# Reading a nanobody's interface on a DUF2188 domain

## The surface the binder covers

The binder lies across one long helix of the target and the strands and loop beside it. The helix offers Ala32, Lys35, Val36, Glu39, Thr40, Thr43, Ser44, Lys46 and Asn47, a mostly polar row with charges of both signs. Beside it, Tyr6, Phe19 and Tyr24 form an aromatic patch on the strands, and a loop runs from Gly25 through Pro26 and Tyr27 to Asp28. The target is a DUF2188 domain-containing protein from Pseudomonadota; DUF stands for "domain of unknown function".

Target sequence: MARAQYFVVHHQGQWKISFDGKHYGPYDTQKAAIKVAVETAHTSGKNGHDAQVLVQGTDSKFRTEWTYGNDPYPPKG

The binder is a nanobody, a single antibody domain that grips with three loops: CDR1, CDR2 and CDR3. Residues are numbered sequentially along each chain, not by an antibody scheme.

Starting binder sequence: QVQLVESGGGLVQVGGSLRLSCVVSGSTSNDYNMGWYRQAPGKRREMVADIKIFGITEYAGSVKGRFTISRDNAKKTSYLQMNNVKPEDTGVYYCRLLTDSDYWGQGTQVTVSS

The predicted pose of the binder on its target:
């Protein structure tokens, strides 16, 4: 199953979603970018992809925020 | 701020077609999730069709093969093409957009008559 990874990044002073080498946005907050990304990933998961959202932390490292099949939809909090 | 204005609702005969439009106004990028939802009297609002920021679409099972969602980013407009309509398609149709916030239009009534 192809993996679909949606990266929430802080890029050029703004929150964006990165997928397949492209940036989308900007969004006003990390929370807003996460909400858009998770909603998109949920649709990808329902279509059969191994979908997840990863979020860039203050250390610039990515951590898994939401994974289709492991986390509830809609997310709590 | 973002505003959504639906149009194209009205009376349509069973088996007929109708095209709904949703114009997005205000300051936003084109990188938003959007969709069409409907609500019949006494029922909860349900998703009909949506299109995500990467072009991924989803349809409710009851409309798949009959309805098509599309968007024209140059016109900042989303469309719901409703074909072969049935009485159960009657309801208020709402345009929804998710970007920095969740935005909803005022709704447009679709009534399917025999």
């Amino acid at each position: 199953m192809a993996r679909a990874q949606y990266f929430v990044v802080h890029h050029q002073g703004q929150w964006k979603i990165s997928f397949d080498g492209k940036h989308y946005g900007p969004y006003d907050t990390q929370k807003a970018a996460i909400k858009v990304a998770v909603e998109t990933a949920h649709t990808s998961g329902k279509n059969g992809h191994d979908a997840q959202v990863l979020v860039q932390g203050t250390d610039s490292k990515f951590r898994t925020e939401w994974t289709y099949g492991n986390d509830p939809y809609p997310p709590k909090g | 701020q973002v505003q959504l204005v639906e149009s194209g609702g009205g009376l349509v005969q069973v088996g007929g077609s109708l095209r709904l439009s949703c114009v997005v106004s205000g300051s936003t990028s084109n990188d938003y999730n959007m969709g069409w939802y409907r609500q019949a009297p006494g029922k909860r609002r349900e998703m009909v069709a949506d299109i995500k920021i990467f072009g991924i679409t989803e349809y409710a099972g009851s409309v798949k093969g009959r309805f098509t969602i599309s968007r024209d980013n140059a016109k900042k407009t989303s469309y719901l093409q409703m074909n072969n309509v049935k009485p159960e398609d009657t309801g208020v149709y709402y345009c929804r957009l998710l970007t920095d916030s969740d935005y909803w239009g005022q709704g447009t009534q679709v009534t399917v008559s025999s």

All structures and binding effects described here come from a prediction model; none has been measured in a laboratory. Each variant is built on the running best, the most favorably predicted design so far.

## The Glu39 helix and the loop from Gly25 to Asp28

Q: R96K + T99G changes two CDR3 residues. Arg96 forms a salt bridge with target Glu39, while Thr99 only grazes Tyr27, Ala32 and Val36. What happens?

A: The variant is predicted to bind much more weakly, so the starting design remains the running best. Lys96 keeps the positive charge but has no steady target contact, and Gly99 just brushes Lys35 and Glu39. Binder Asn33 also loses its hydrogen bond to Thr40. The lost salt bridge probably matters, though the two mutations cannot be separated.

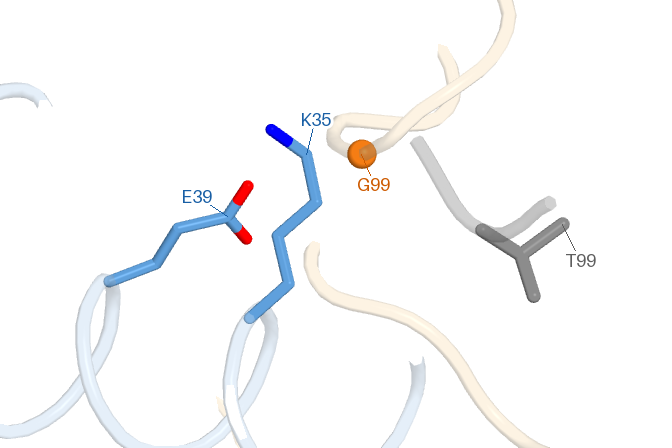
Close-up of T99G with target residues Lys35 and Glu39; the old side chain is gray, the new one orange and the target blue. These views use one predicted model apiece and draw its polar contacts as dashes; the text follows the consensus of the predictions, so the two can differ.

Q: D50Y + E58D falls in CDR2. Asp50 lightly touches Thr43. Glu58 hydrogen-bonds to Thr43 and makes a salt bridge with Lys46. How does the pair fare?

A: Predicted affinity is far lower, and the running best is unchanged. The model settles on no trustworthy arrangement for this complex, so there are no new contacts to read. Tyr50 is much bulkier than Asp and uncharged, which may be the difficulty, but the pair alone cannot show it.

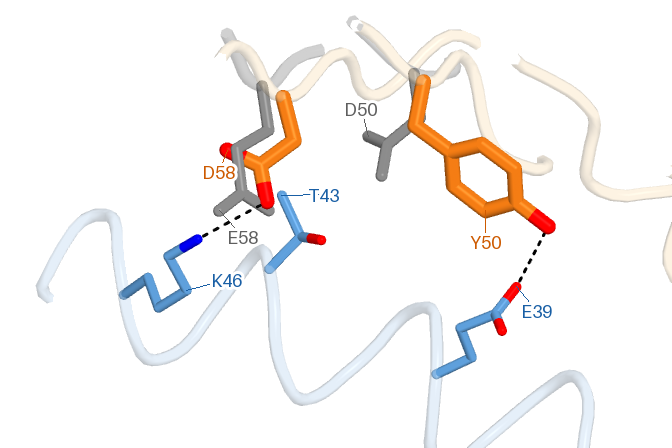
Close-up of D50Y and E58D near target residues Glu39, Thr43 and Lys46.

Q: D31E + I53L makes two conservative swaps. In CDR1, Asp31 rests against Tyr24 and Gly25; its side chain hydrogen-bonds to the backbone of Gly25, and its own backbone hydrogen-bonds to Tyr27. In CDR2, Ile53 sits against Ile17 and Val36. Does similar chemistry suffice?

A: The pair is predicted to destabilize the complex strongly and is not kept. Leu53 holds the same neighbors, but Glu31 retains only Tyr24, and binder Asp100 loses its contacts with Tyr27 and Asp28. Glu has the same charge as Asp on a longer side chain, so length is a plausible reason for the lost loop contacts.

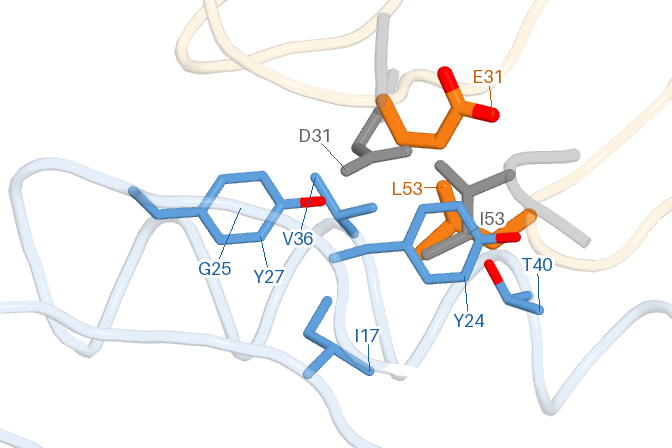
Close-up of D31E and I53L with target residues Ile17, Tyr24, Gly25, Tyr27, Val36 and Thr40.

Q: S29I + T99V puts greasier side chains in CDR1 and CDR3. Ser29 skims Gly25 and Pro26; Thr99 skims Tyr27, Ala32 and Val36. What does the added hydrophobicity do?

A: This variant is predicted to bind more weakly, and the running best stands. Ile29 finds no steady partner and Val99 still only grazes Ala32 and Val36. Elsewhere, Phe54 trades Thr40 for Lys22, and Asp100 loses its hydrogen bond to the backbone of Asp28. The new hydrophobic groups probably gain too little packing to pay for themselves.

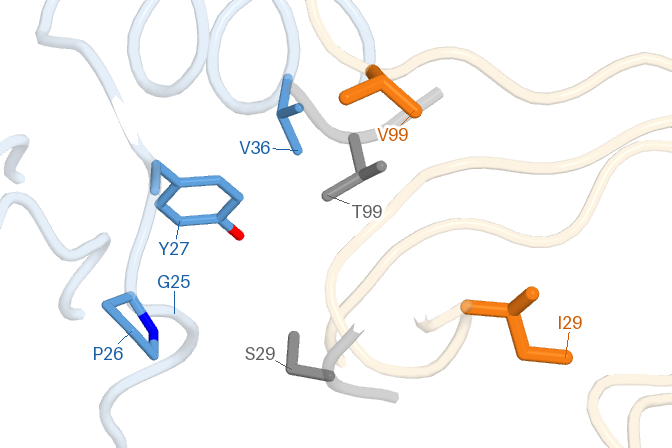
Close-up of S29I and T99V, showing target residues Gly25, Pro26, Tyr27 and Val36.

## From Asp28 to the far end of the helix

Q: K52T + D100S shortens one residue in CDR2 and one in CDR3. Lys52 lies along Glu39, Thr40 and Thr43 and hydrogen-bonds to Thr43. Asp100 touches Tyr27 and Asp28 and hydrogen-bonds to the backbone of Asp28, with its negative charge close to that of Asp28. What follows?

A: Predicted affinity is higher, and this variant becomes the running best. Thr52 keeps Thr40 and Thr43 but gives up Glu39. Ser100 keeps the hydrogen bond to the backbone of Asp28. Removing a negative charge beside Asp28 is a likely benefit, but the share owed to each mutation is unknown. The gain comes even though Asn33 loses a hydrogen bond to the backbone of Val36.

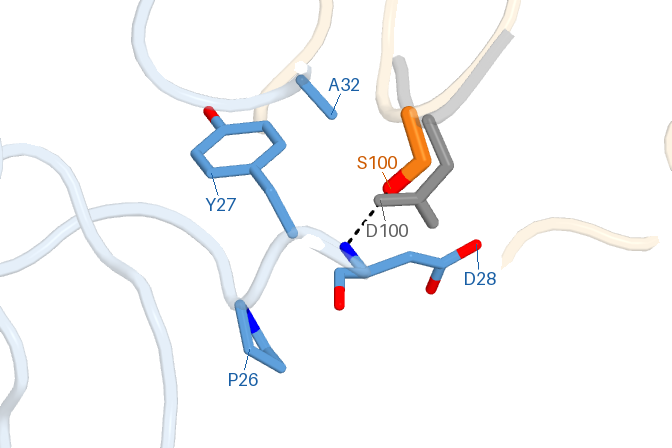
Close-up of D100S with target residues Pro26, Tyr27, Asp28 and Ala32.

Q: I56D acts alone in CDR2. Ile56 sits against Thr43, Ser44 and Asn47 near the end of the helix. What does a charged residue do there?

A: It is predicted to stabilize the complex, and I56D joins the running best. Asp56 makes only light contacts, with Tyr6, Thr43, Ser44, Asn47 and His49. Since most of these neighbors are polar, a polar side chain probably suits the spot better than a hydrophobic one, even with looser packing.

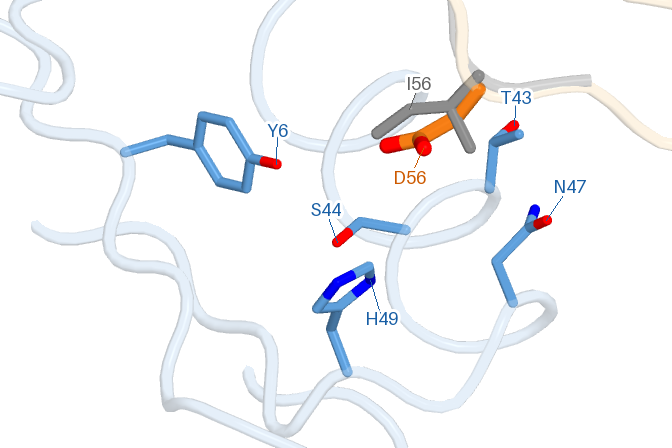
Close-up of I56D among target residues Tyr6, Thr43, Ser44, Asn47 and His49.

## The aromatic patch and the helix beside it

Q: S29N + F54D touches CDR1 and CDR2. Ser29 grazes Gly25. Phe54 nestles among Tyr6, Phe19, Tyr24 and Thr40. Can the patch accept the change?

A: The predicted loss of affinity is large, and the running best is retained. No reliable pose emerges, so the fate of either new side chain is unclear. Asp54 would set a small, charged group where an aromatic ring met other rings, a probable mismatch, though S29N is present too.

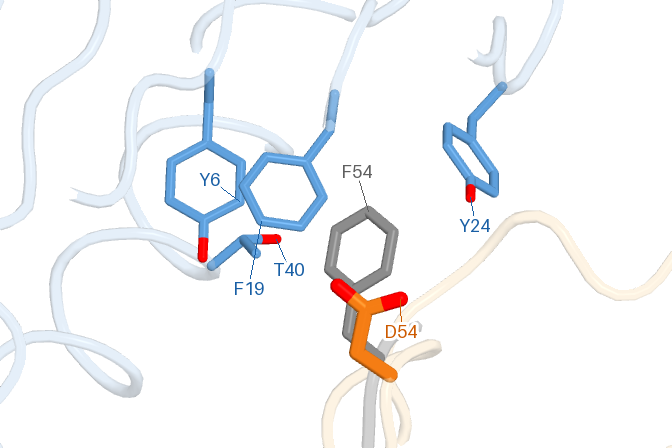
Close-up of F54D, laid onto the earlier design's pose, with target residues Tyr6, Phe19, Tyr24 and Thr40.

Q: D56S + T57D moves a negative charge one place along CDR2. Asp56 lightly touches Tyr6, Thr43, Ser44, Asn47 and His49, while the backbone of Thr57 hydrogen-bonds to Asn47. Is the shift neutral?

A: No; the variant is predicted to bind more weakly and is set aside. Ser56 reaches only Thr43 and Asn47, and lightly. Asp57 keeps the backbone hydrogen bond. Nearby, Glu58 gains a hydrogen bond to Thr43 but loses its salt bridge with Lys46. The smaller, uncharged Ser may serve this polar area less well, although T57D could contribute.

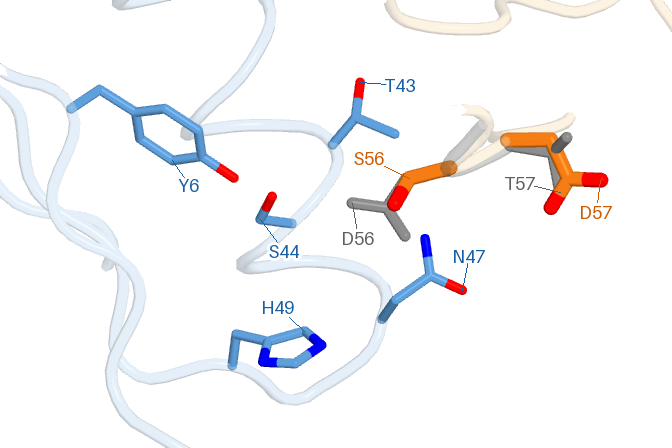
Close-up of D56S and T57D with target residues Tyr6, Thr43, Ser44, Asn47 and His49.

Q: F54D + S101G pairs the aromatic position with a CDR3 residue. Phe54 contacts Tyr6, Phe19, Tyr24 and Thr40; Ser101 has no steady target contact. What is the result?

A: The complex is predicted to be strongly destabilized, leaving the running best as it was. Again the model offers no dependable pose. Losing the aromatic ring at 54 is the likelier problem, because Ser101 was not holding the target, but glycine's effect on the loop cannot be excluded.

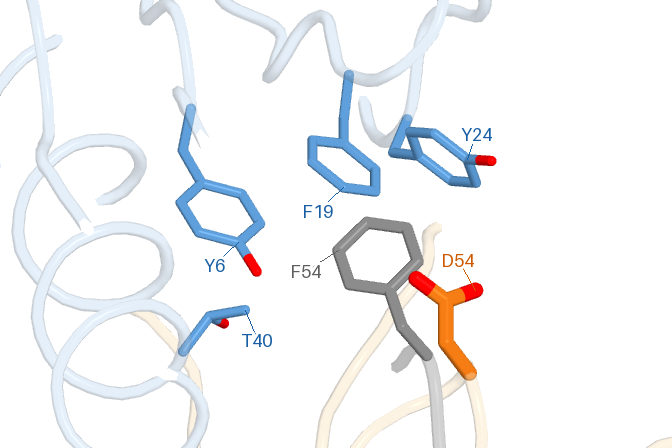
Close-up of F54D, laid onto the earlier design's pose, beside target residues Tyr6, Phe19, Tyr24 and Thr40.

Q: F54K changes the same position by itself, with a long, positively charged side chain. Phe54 still rests among Tyr6, Phe19, Tyr24 and Thr40. Does the opposite charge help?

A: Predicted affinity drops sharply, and the running best does not change. The pose cannot be trusted, so Lys54 has no contacts to describe. Here the mutation stands alone, so the predicted loss belongs to it. The patch probably needs an uncharged aromatic ring.

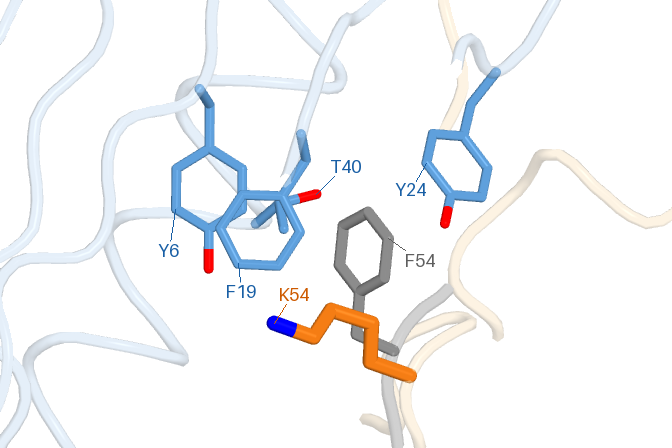
Close-up of F54K, laid onto the earlier design's pose, with target residues Tyr6, Phe19, Tyr24 and Thr40.

## The middle of the helix and Lys46

Q: N33Y + R96N alters two residues that meet Glu39. Asn33, in CDR1, hydrogen-bonds to Glu39 and Thr40; Arg96, in CDR3, makes a salt bridge with Glu39. How does the complex respond?

A: It is predicted to be far less stable, and the mutations are dropped. No credible pose remains to show where Tyr33 or Asn96 goes. Asn96 has no charge to pair with Glu39, a likely part of the loss, but the larger Tyr33 may share the blame.

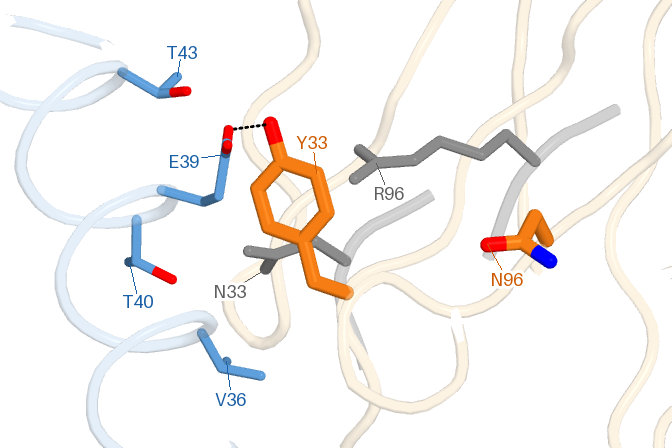
Close-up of N33Y and R96N near target residues Val36, Glu39, Thr40 and Thr43.

Q: L98F + S100E enlarges two CDR3 side chains. Leu98 lies against Lys35, Val36 and Glu39. Ser100 touches Asp28 and hydrogen-bonds to its backbone. Is there room for more?

A: This variant is predicted to bind much more weakly, so the running best holds. The model reaches no firm pose, and the new contacts stay unknown. Glu100 would bring a negative charge back toward Asp28, a plausible source of repulsion; what Phe98 does on its own is untested.

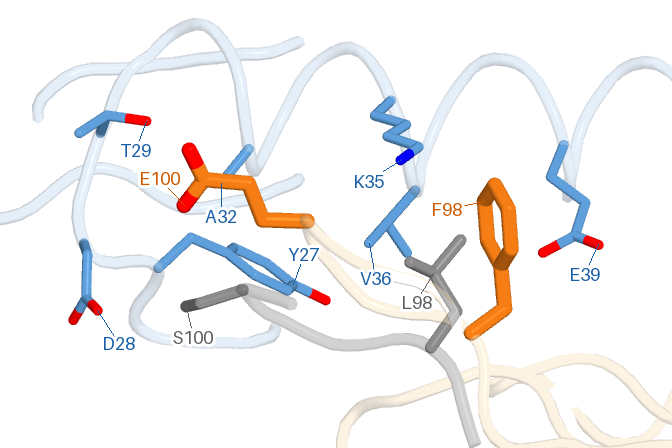
Close-up of L98F and S100E with target residues Tyr27, Asp28, Thr29, Ala32, Lys35, Val36 and Glu39.

Q: E58D + T99S trims one residue in CDR2 and one in CDR3. Glu58 contacts Lys46 and forms a salt bridge with it; Thr99 grazes Tyr27, Ala32 and Val36. What does the trimming do?

A: The variant is predicted to bind more tightly and becomes the running best. Asp58 keeps the salt bridge with Lys46, and Ser99 grazes the same three residues. The listed contacts are therefore the same and do not explain the gain, nor can it be assigned to either mutation. E58D was also in the failed pair with D50Y, but the rest of the binder was different then.

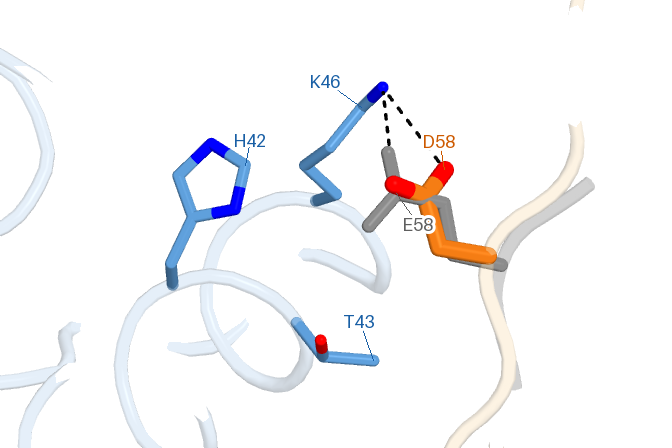
Close-up of E58D with target residues His42, Thr43 and Lys46.

## Across the loop, Lys46 and the aromatic patch

Q: D31Q + T57Q replaces residues in CDR1 and CDR2. Asp31 rests on Tyr24 and Gly25, hydrogen-bonds through its side chain to the backbone of Gly25, and through its own backbone to Tyr27. The backbone of Thr57 hydrogen-bonds to Asn47. What changes?

A: Predicted affinity is much lower, and neither mutation is kept. Gln31 still touches Tyr24 and Gly25 and keeps the backbone bond to Tyr27, but its side chain no longer bonds to Gly25. Gln57 keeps its backbone bond. The lost Gly25 bond is a reasonable suspect, though it seems modest for so large a drop.

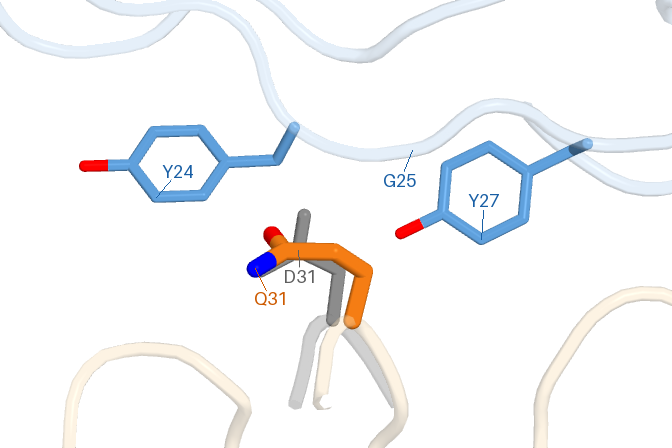
Close-up of D31Q with target residues Tyr24, Gly25 and Tyr27.

Q: D58W + S100R introduces two large side chains. Asp58 makes a salt bridge with Lys46; Ser100 touches Asp28 and hydrogen-bonds to both its backbone and its side chain. Can size make up for those contacts?

A: The pair is predicted to destabilize the complex greatly, and the running best survives. Trp58 still touches Lys46 but, being uncharged, cannot form the salt bridge. Arg100 has no steady contact. Arg96 also loses its salt bridge with Glu39, and Leu98 lets go of Lys35 and Val36, while Ser99 gains a hydrogen bond to Glu39. Bulk in both places probably disturbs the fit.

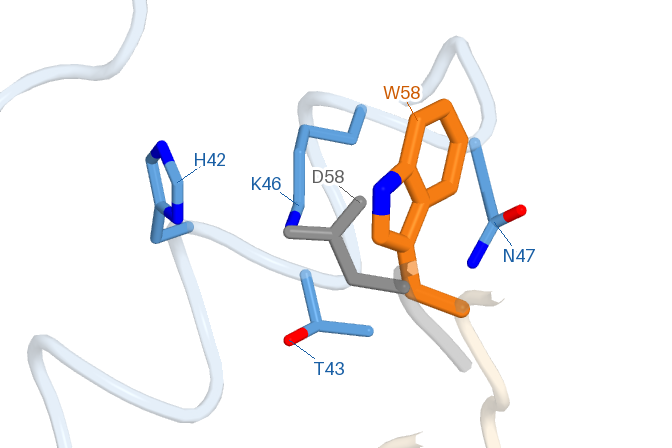
Close-up of D58W with target residues His42, Thr43, Lys46 and Asn47.

Q: D31I + S100E changes both residues that hold the loop. Asp31 contacts Tyr24 and Gly25 and bonds to Gly25 and Tyr27 as before; Ser100 bonds to Asp28. What becomes of that grip?

A: The variant is predicted to bind far more weakly and is discarded. Ile31 has no steady contact, and Glu100 only skims Tyr27 and Ala32. Asn30 now leans on Gly25, which does not offset the loss. Ile cannot hydrogen-bond through its side chain, so losing the Gly25 bond is expected, but S100E clouds the verdict.

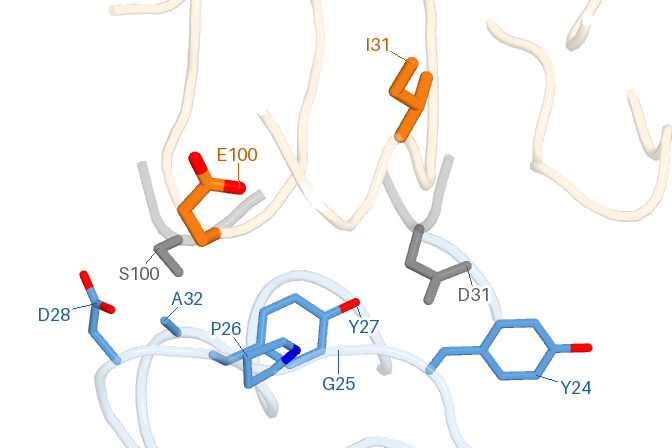
Close-up of D31I and S100E with target residues Tyr24, Gly25, Pro26, Tyr27, Asp28 and Ala32.

Q: F54E + R96K combines the aromatic position with the Glu39 partner. Phe54 sits among Tyr6, Phe19, Tyr24 and Thr40. Arg96 makes its salt bridge with Glu39, with the like charge of Lys35 nearby. What is the outcome?

A: Predicted affinity falls steeply, and the running best remains. With no reliable pose, neither new residue can be placed. A charged Glu among aromatic rings is a likely cause, in keeping with the single mutation F54K, but R96K may add to it.

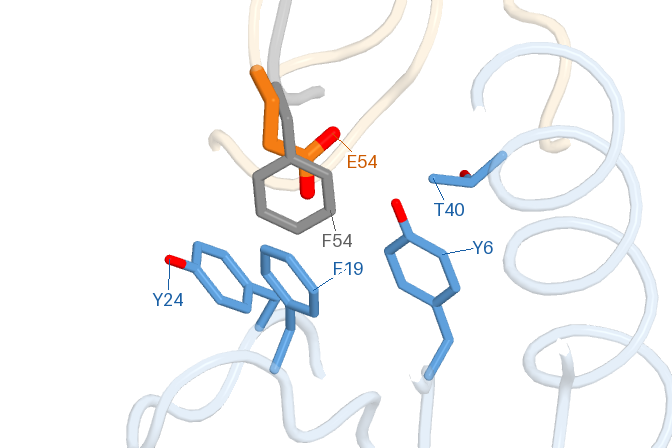
Close-up of F54E, laid onto the earlier design's pose, with target residues Tyr6, Phe19, Tyr24 and Thr40.

Q: D56L + T57N returns a hydrophobic residue to position 56. Asp56 lightly touches Tyr6, Thr43, Ser44, Asn47 and His49; the backbone of Thr57 hydrogen-bonds to Asn47. Does firmer packing win?

A: The variant is predicted to bind more weakly, and the running best is kept. Leu56 settles against Ser44, and Asn57 preserves the backbone bond. A greasy side chain probably suits these polar neighbors poorly, although T57N may play a part.

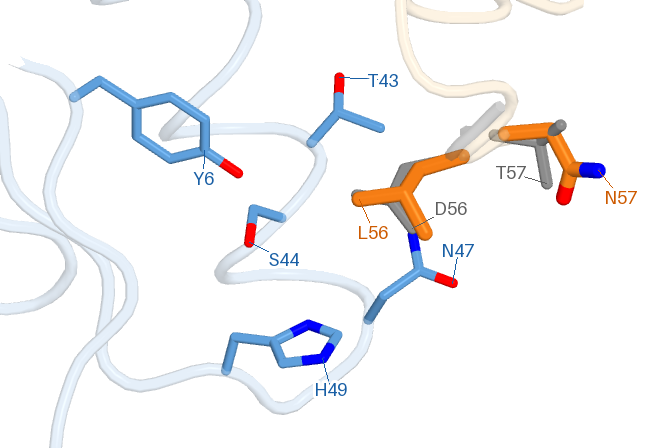
Close-up of D56L and T57N with target residues Tyr6, Thr43, Ser44, Asn47 and His49.

## The best design and what this target wants

The overall best is the starting binder with K52T + I56D + E58D + T99S + D100S. It is predicted to bind far more tightly than the start, with a confidently modelled interface.

Final binder sequence: QVQLVESGGGLVQVGGSLRLSCVVSGSTSNDYNMGWYRQAPGKRREMVADITIFGDTDYAGSVKGRFTISRDNAKKTSYLQMNNVKPEDTGVYYCRLLSSSDYWGQGTQVTVSS

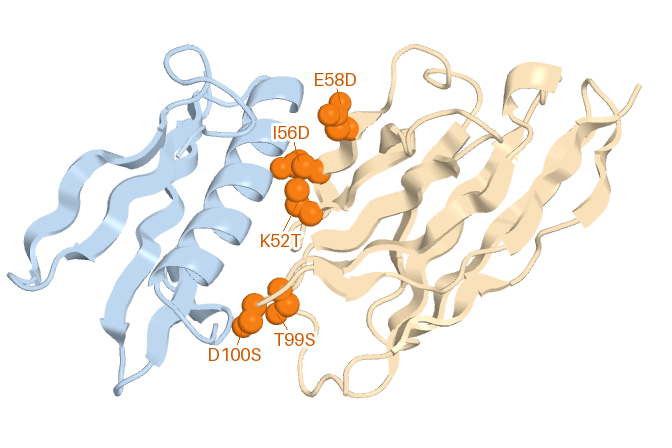
The whole final complex, with the target pale blue, the binder pale orange and the side chains that differ from the start as orange spheres.

The predictions favor an aromatic anchor at binder position 54, set among Tyr6, Phe19, Tyr24 and Thr40. Asp, Glu and Lys all fare far worse there, and Lys does so alone. This is the clearest lesson: keep charge out of the aromatic patch.

On the loop, they favor Asp31, whose side chain bonds to the backbone of Gly25. Glu, Gln and Ile all do badly, though always in company. At position 100, a small polar Ser beside Asp28 is favored over the original Asp, and Glu and Arg appear in variants that fail; again, each change came with another.

Along the helix, they favor Arg96 facing Glu39. Lys and Asn both accompany large predicted losses, so positive charge alone may not be enough. Asn33 and Leu98 also contact this stretch, but each was changed only once, with a partner, so their needs are less certain. An acidic residue at 58 suits Lys46: Asp and Glu both make the salt bridge, and Trp, which cannot, appears in a failing pair.

Near Thr43, Ser44 and Asn47, Asp56 is favored. It beats Ile in a direct comparison, while Ser and Leu come out lower alongside changes at 57. At position 57 the backbone bond to Asn47 survives every substitution, yet none of those variants improves, so that bond alone does not secure a good prediction.

In short, the predictions favor one aromatic anchor, charges matched to Glu39 and Lys46, and compact polar groups by the loop and the helix end. They speak against charge in the aromatic patch, and more tentatively against bulk beside Asp28 and hydrophobic side chains on the polar end of the helix.